Interviewer: An arginine stands on a helix at this site, with two antibody aspartates against it. The target is the acetolactate synthase regulatory subunit from Sphingomonas, possibly just one domain of it.

The target sequence is: MTARLDVDFTPAEGAMLRILGLIERRGYRIRELILAERPAHTSSLSILIEAHDAGRQPDTVARQLGNLFDVSSVTLSPSQQSACP

The starting antibody Fv is: VH: EVQLQQSGAELVRAGSSVKMSCKASGYTFTRDTMNWVKQRPGQGLEWIGYIKPKNGDTKYNEKFKGKTTLTVDKSSSTAYMQLRSLTSEDSAVYFCARSFPPMVRGFFDYWGQGTTLTVSS VL: DIQMTQTTSSLSASLGDRVTISCRASQDISKILNWYQQKPDGTVKLLIYYALFLRSGVPSRFSGSGSGTDYSLTISNLEQEDIATYFCQQSKSSPVTFGGGTKLEIK

Predicted structure:
């Protein structure tokens, strides 16, 4: 199963690694990663994630990402593709 | 741990107004959107609208615009719904429900126990 | 408005059975489809979100499927506690709308 996470964050040292590391520690494979710089010293990541097994709940990782100091918002979307049943 | 505790059942006269409450605990009240849902006896569920506790922003189902007012009190972590000009059509169980994620199209991950409203003629 | 249709309003099955509850949207909802369980005492719980994701703490005998306009909830190995009414709900577009519900009874 795949889902998309859209993360807005302050690009402090190590912020992107903390975001990506949390996702991988929760058992997701990162399939796609798009970084965009924004005005006012902010950045966004669009991340296509895939569960290693069928039991993963992406809402949990989305909430955990939102608790990170550098993260200002997290949006979770379903994938339009059924890449991994 | 997350709990939504709703106020007790109401018996009210047609033509009057009622205000019911939904007290949230176990999470940061301002982080998630609060929704209200109507269920008439033996019938399905109708979405009334939501309020974002952080800033008070609301969105209403057009069917309920003019009938309902949604408010919050951030200091007590409580959401309120007022129904006005009550008729027998307003007799129902009313739920509050928290939604996630924020921008578009939450799922309702926690529900209150429901408040039964009975409107008498 | 997007209409959600659950054509089966009532369903009877035996303990241990596998049942499938269907839900159809009047237009594509892109898997922004959720399933809820309402127990006889009136309490409501989220089972499945975004068509496929099982909510934490929900038994694995529940599963969701579908895309586009057609969605299903499957309950395998029915248990007594599964007596409830099941609702689908889309939140692709405002207003949020629910299916009419499918009441499940155990013979």
């Amino acid at each position: 199963m795949t889902a998309r996470l859209d993360v807005d964050f302050t690009p402090a040292e190590g912020a992107m690694l903390r975001i990506l590391g949390l996702i991988e520690r929760r058992g997701y494979r990162i399939r796609e990663l798009i970084l965009a710089e924004r005005p006012a010293h902010t950045s966004s990541l669009s991340i296509l994630i895939e569960a290693h097994d069928a039991g993963r709940q992406p809402d949990t990782v989305a909430r955990q990402l939102g608790n990170l100091f550098d993260v200002s918002s997290v949006t979770l979307s379903p994938s339009q593709q059924s890449a991994c049943p | 741990e997350v709990q939504l505790q709703q106020s007790g059942a109401e018996l009210v006269r047609a033509g009057s107004s009622v205000k019911m409450s939904c007290k949230a605990s176990g999470y940061t009240f301002t982080r998630d959107t609060m929704n209200w849902v109507k269920q008439r006896p033996g019938q399905g569920l109708e979405w009334i609208g939501y309020i974002k506790p952080k800033n008070g922003d609301t969105k209403y189902n057009e069917k309920f615009k003019g009938k309902t007012t949604l408010t919050v009190d951030k200091s007590s972590s409580t959401a309120y719904m007022q129904l006005r000009s009550l008729t027998s059509e307003d007799s129902a169980v009313y739920f509050c429900a928290r939604s996630f994620p924020p921008m578009v199209r939450g799922f309702f991950d926690y529900w209150g126990q429901g408040t039964t409203l009975t409107v008498s003629s | 408005d997007i209409q959600m249709t659950q054509t089966t309003s009532s369903l009877s099955a035996s303990l241990g059975d596998r049942v499938t509850i269907s839900c159809r949207a009047s237009q594509d909802i892109s898997k922004i489809l959720n399933w809820y369980q309402q127990k006889p005492d009136g309490t409501v719980k989220l089972l499945i979100y975004y068509a496929l994701f099982l909510r934490s703490g929900v038994p694995s005998r529940f599963s969701g499927s579908g895309s586009g306009t057609d969605y299903s909830l499957t309950i395998s190995n029915l248990e007594q506690e599964d007596i409830a009414t099941y609702f689908c709900q889309q939140s692709k577009s405002s207003p949020v709308t629910f299916g009419g519900g499918t009441k499940l009874e155990i013979k």

How do they meet?

Designer: The structures are computed, and every verdict on binding rests on a prediction for the interface, with nothing measured. Numbering is sequential along each chain; antibody residues are marked heavy or light, and the rest are the target's. That arginine, R63, forms salt bridges with heavy D32 and heavy D109. The light chain's CDR-L2 region covers M1, the helix start at P58 and D59, and the stretch from L76 to P78.

Interviewer: What happens with heavy F100Q/light S30N?

Designer: A large predicted loss. Heavy F100, in CDR-H3, originally rests against A62 and R63, while light S30 only grazes P78 and Q80. The mutant has no reliable pose. Losing the ring may cost nonpolar contact, but either change could be responsible.

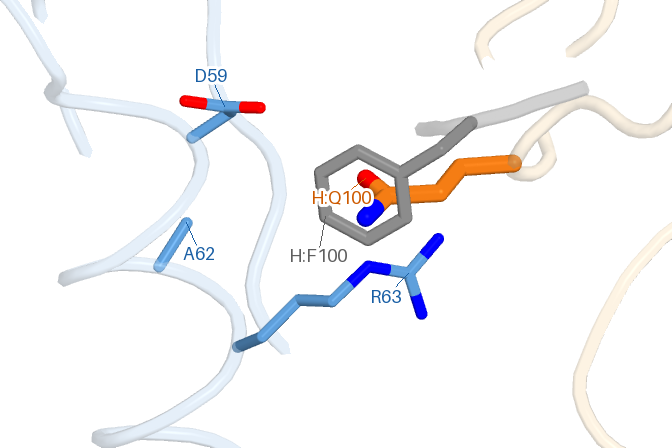
Heavy F100Q beside D59, A62 and R63, with the old side chain gray, the new one orange and target residues blue. Each close-up shows one of several predicted models, with close polar atoms joined by dashes; some don't hold up in repeat predictions, and the text doesn't count them.

Interviewer: And heavy V104T/light Y50Q?

Designer: The modelled interaction gets much weaker. Heavy V104 has no steady contact to lose, whereas light Y50 lies across L76, S77 and P78 and hydrogen-bonds to the L76 backbone. No convincing complex emerges, and I suspect the missing ring.

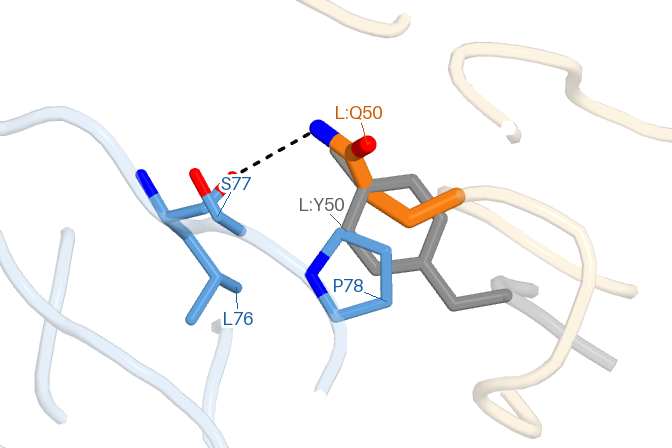
Light Y50Q near target L76, S77 and P78.

Interviewer: Suppose light Y50Q comes with heavy F100Y?

Designer: Predicted affinity decreases sharply, again without a dependable pose. Tyrosine preserves the heavy-chain ring facing A62 and R63, so suspicion grows around the shared light-chain glutamine.

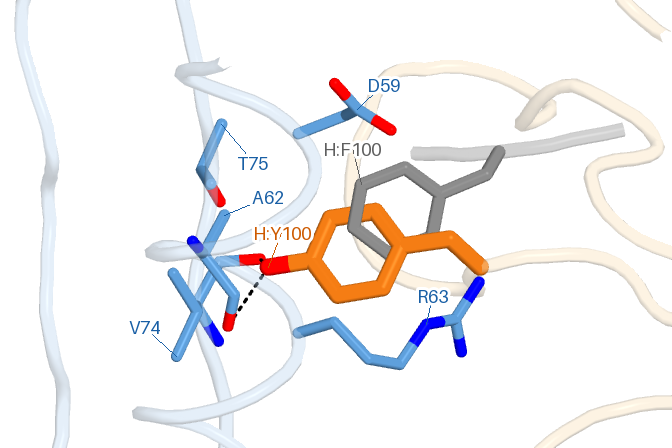
Heavy F100Y with target D59, A62, R63, V74 and T75.

Interviewer: How about light Y50F/L52M?

Designer: A predicted gain, and this becomes the working design. Light F50 still covers L76 to P78 without the hydrogen bond, so the hydroxyl appears dispensable. Light M52 touches M1 as leucine did, and heavy P101 now meets R63. I can't divide the credit between the changes.

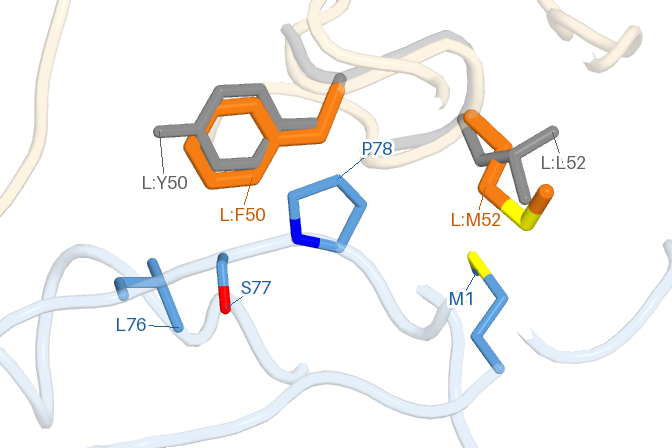
Light Y50F/L52M beside target M1, L76, S77 and P78.

Interviewer: What does heavy F100Y/P102K/V104T do?

Designer: Predicted affinity is about unchanged, so the working design stays. Heavy Y100 adds a hydrogen bond to the A62 backbone but gives up phenylalanine's contact with D59, and heavy P101 leaves R63. Heavy K102 merely brushes T75, and heavy T104 finds no partner. The exchanges may cancel.

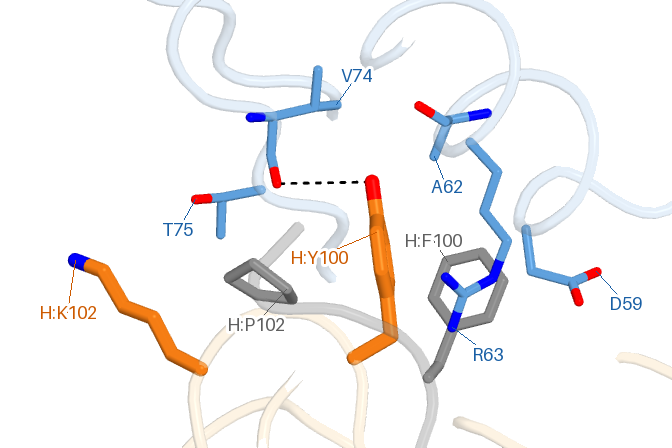
Heavy F100Y/P102K near target D59, A62, R63, V74 and T75.

Interviewer: And heavy P102K alone?

Designer: The modelled interaction gets weaker. Proline skims V74, and lysine only skims T75. Heavy F100 trades D59 for V74, heavy P101 loses R63, and light S30 loses a backbone hydrogen bond to Q80. In this setting, the loop seems to surrender proline's rigidity without finding a partner for the charge.

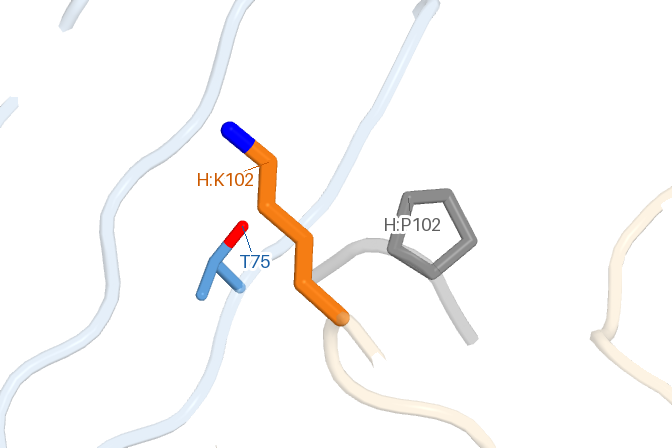
Heavy P102K near target T75, with the old binder overlaid on the new pose.

Interviewer: What about heavy R31N/F100Y/R105Y?

Designer: That brings a predicted loss. Heavy R31, in CDR-H1, hydrogen-bonds to N67, which the shorter asparagine may be unable to reach. Heavy Y100 keeps A62 and R63 but not D59, and neither residue at heavy 105 engages steadily. Heavy P101 also leaves R63, and light Y49 leaves P58. No single cause stands out.

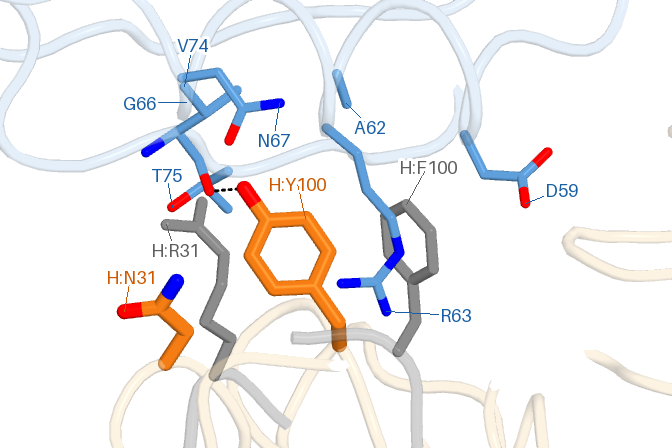
Heavy F100Y/R31N with target D59, A62, R63, G66, N67, V74 and T75.

Interviewer: How does heavy V104T/light F50Q fare?

Designer: Predicted affinity decreases steeply. The ring over L76 to P78 is gone, and the complex has no trustworthy pose. Heavy V104 again has no steady contact to give up.

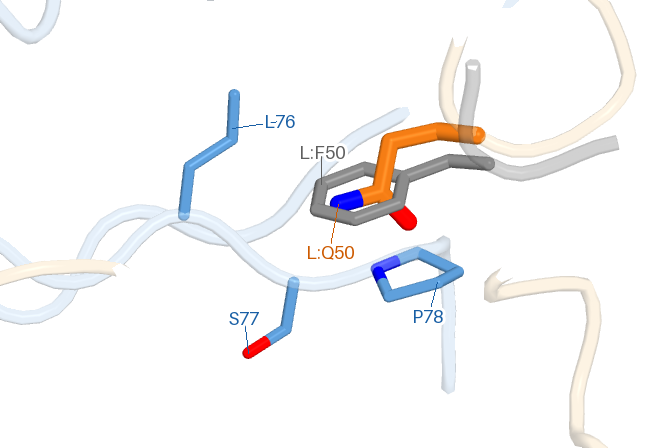
Light F50Q beside target L76, S77 and P78.

Interviewer: What is heavy V104T like by itself?

Designer: The modelled interaction holds about level, and the change isn't kept. Neither valine nor the similarly shaped threonine holds the target. Elsewhere, light L54 gains a backbone hydrogen bond to Q57 while heavy P101 loses R63.

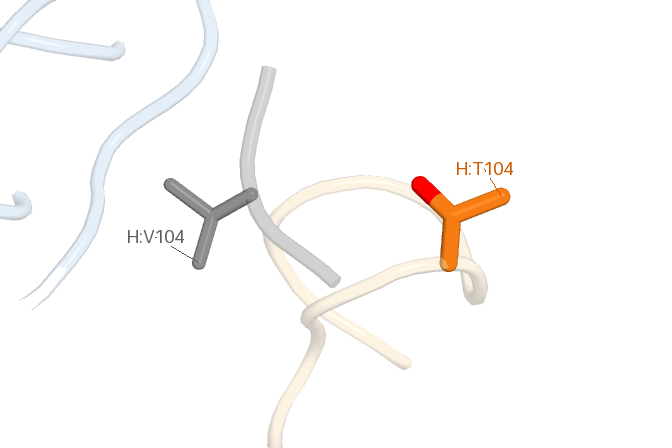
Heavy V104T, with the old binder overlaid on the new pose and no target residue close enough to draw.

Interviewer: And light F50Q by itself?

Designer: A large predicted loss, with no reliable pose, so this change alone is enough. Both tyrosine and phenylalanine cover L76 to P78. I infer that this patch needs a broad, flat face, which flexible, polar glutamine cannot supply.

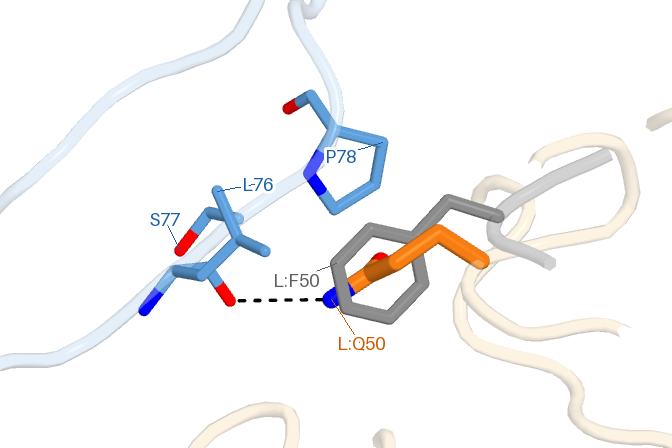
Light F50Q against target L76, S77 and P78.

Interviewer: What comes of heavy P101V/light Y49L?

Designer: The modelled interaction gets far weaker. In the working design, heavy P101 touches R63, and light Y49, a framework residue, lies against P58 and D59, hydrogen-bonding to both the side chain and backbone of D59. Leucine cannot make those bonds, but valine may also disturb the heavy loop, and the pose is too uncertain to tell.

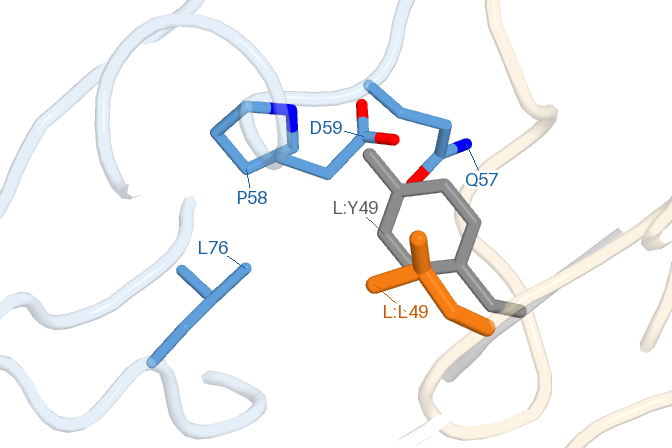
Light Y49L near target Q57, P58, D59 and L76.

Interviewer: Take heavy D32S/light S30A.

Designer: Predicted affinity decreases greatly, and no credible pose remains. Serine cannot replace heavy D32's salt bridge to R63. Light S30 bonds to Q80 through its backbone, which alanine retains, so the lost charge is the likelier cause, though it isn't isolated.

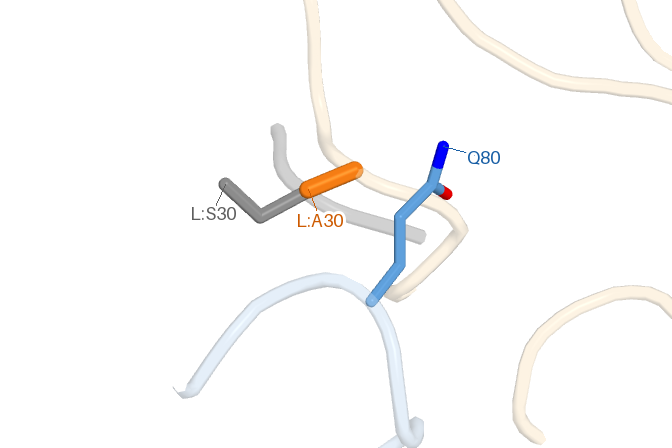
Light S30A beside target Q80.

Interviewer: And heavy V104Q/light Y49W/light L54S?

Designer: The predicted loss is large. Heavy V104 has no steady partner and light L54 hardly reaches Q57, leaving light Y49 as the main contact altered. Tryptophan is bulkier and lacks the hydroxyl, so it may fit poorly at D59. Without a dependable pose, that remains a guess.

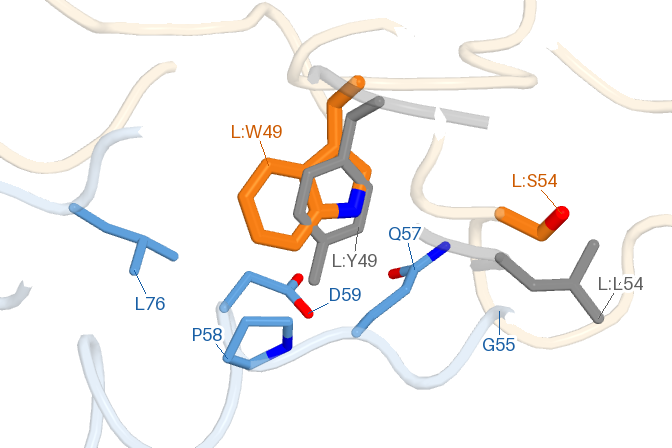
Light Y49W/L54S with target G55, Q57, P58, D59 and L76.

Interviewer: What does heavy M103D do?

Designer: The modelled interaction gets stronger, and the change joins the working design. Methionine only grazes V74 to L76, and aspartate makes no steady contact, so local contacts don't explain it. Heavy P101 moves from R63 to L76, and light L54 gains a backbone hydrogen bond to Q57, suggesting that the loop settles differently.

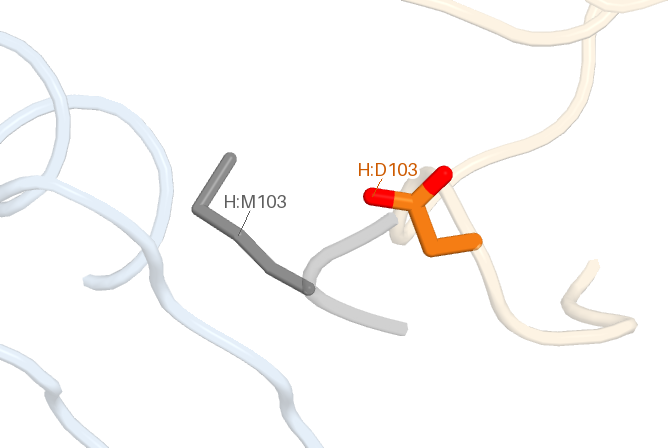
Heavy M103D, with the old binder overlaid on the new pose and no target residue near enough to show.

Interviewer: With that aspartate present, what about heavy V104T?

Designer: There is no clear predicted gain or loss, so valine stays. Its faint touch on T75 disappears, as does light L54's bond to Q57, and neither seems to matter much.

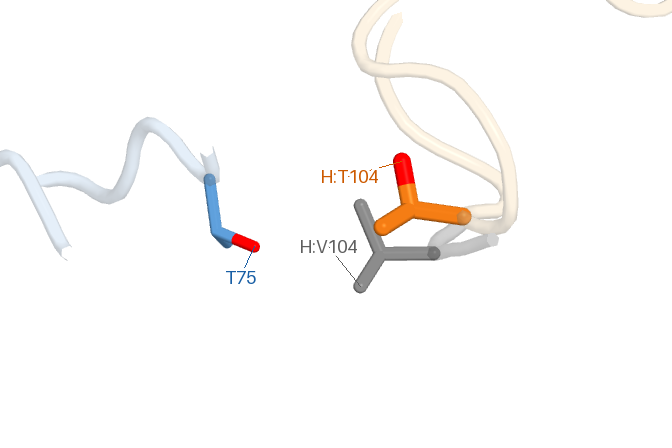
Heavy V104T near target T75.

Interviewer: And heavy F100Y/P102K/V104T on this background?

Designer: Predicted affinity increases, and all three enter the working design. The pose shifts. Heavy K102, replacing a disengaged proline, forms a salt bridge with D8, lies against T75 and bonds to it through the backbone. Heavy Y100 leaves D59, keeps A62 and R63, hydrogen-bonds to R63 and reaches T75 and L76. Heavy T104 stays free.

Heavy R31 swaps N67 for V71 and S72, and heavy D103 meets S77, while heavy P101 loses L76 and heavy F107 loses D59. The same trio is neutral without heavy M103D, so its benefit depends on that change, perhaps through loop shape.

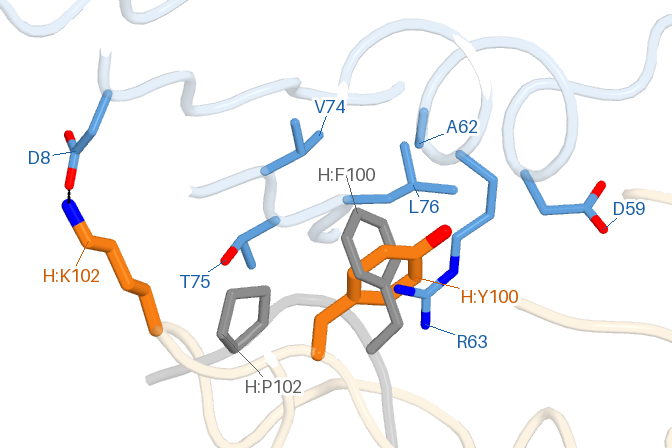
Heavy F100Y/P102K with target D8, D59, A62, R63, V74, T75 and L76, the old binder overlaid on the new pose.

Interviewer: What if we make heavy K102R?

Designer: A predicted loss follows. Arginine touches D6 and T75, but the D8 salt bridge and backbone bond to T75 disappear. The charge is the same, so lysine's size and geometry probably matter.

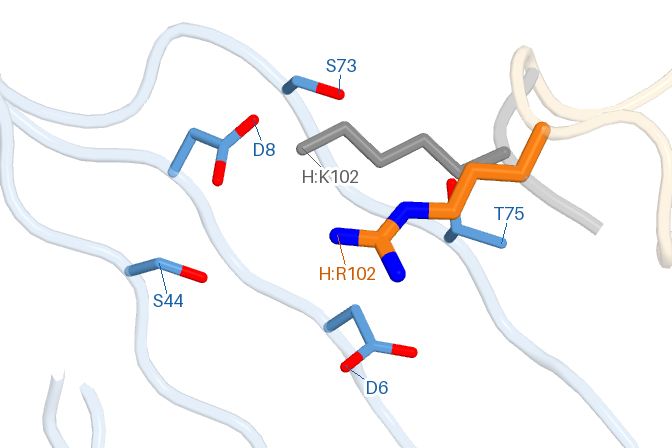
Heavy K102R among target D6, D8, S44, S73 and T75.

Interviewer: And heavy D109T?

Designer: The modelled interaction gets much weaker. Threonine loses the salt bridge to R63 and the pose shifts: heavy Y100 loses its bond to R63, and heavy R31 returns from V71 and S72 to N67. The aspartate seems to hold R63 in place for its neighbours.

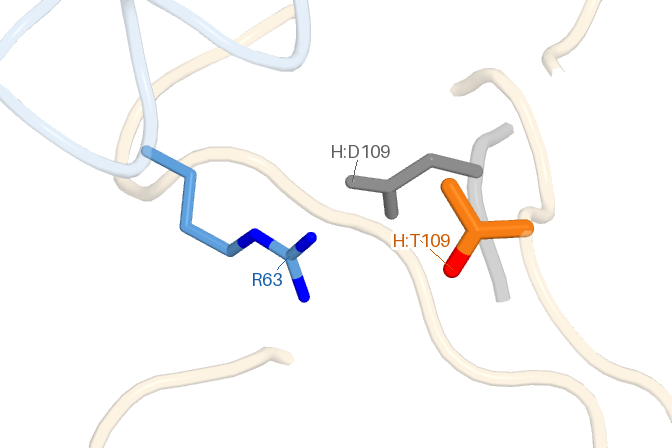
Heavy D109T beside target R63.

Interviewer: Which design comes out best overall?

Designer: The one with heavy F100Y/P102K/M103D/V104T and light Y50F/L52M. It shows a large predicted gain over the start, with a confidently modelled interface.

Its sequence is: VH: EVQLQQSGAELVRAGSSVKMSCKASGYTFTRDTMNWVKQRPGQGLEWIGYIKPKNGDTKYNEKFKGKTTLTVDKSSSTAYMQLRSLTSEDSAVYFCARSYPKDTRGFFDYWGQGTTLTVSS VL: DIQMTQTTSSLSASLGDRVTISCRASQDISKILNWYQQKPDGTVKLLIYFAMFLRSGVPSRFSGSGSGTDYSLTISNLEQEDIATYFCQQSKSSPVTFGGGTKLEIK

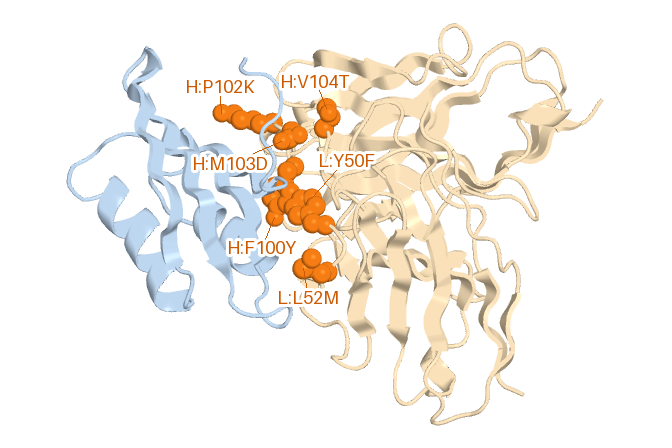
The whole final complex, with the target pale blue, the binder pale orange and side chains that differ from the start as orange spheres.

Interviewer: What does this target want from a binder?

Designer: The predictions favor acids around R63, at heavy 109 and probably heavy 32, and an aromatic ring at light 50 over L76 to P78. They favor keeping light Y49 for D59, though it only changes alongside other residues. In CDR-H3, they favor aspartate at heavy 103 together with tyrosine at heavy 100 against R63 and lysine at heavy 102 reaching D8. Heavy 104 accepts valine or threonine.

They argue against neutralizing R63's partners, putting glutamine at light 50, substituting arginine for heavy K102, or introducing that lysine on its own.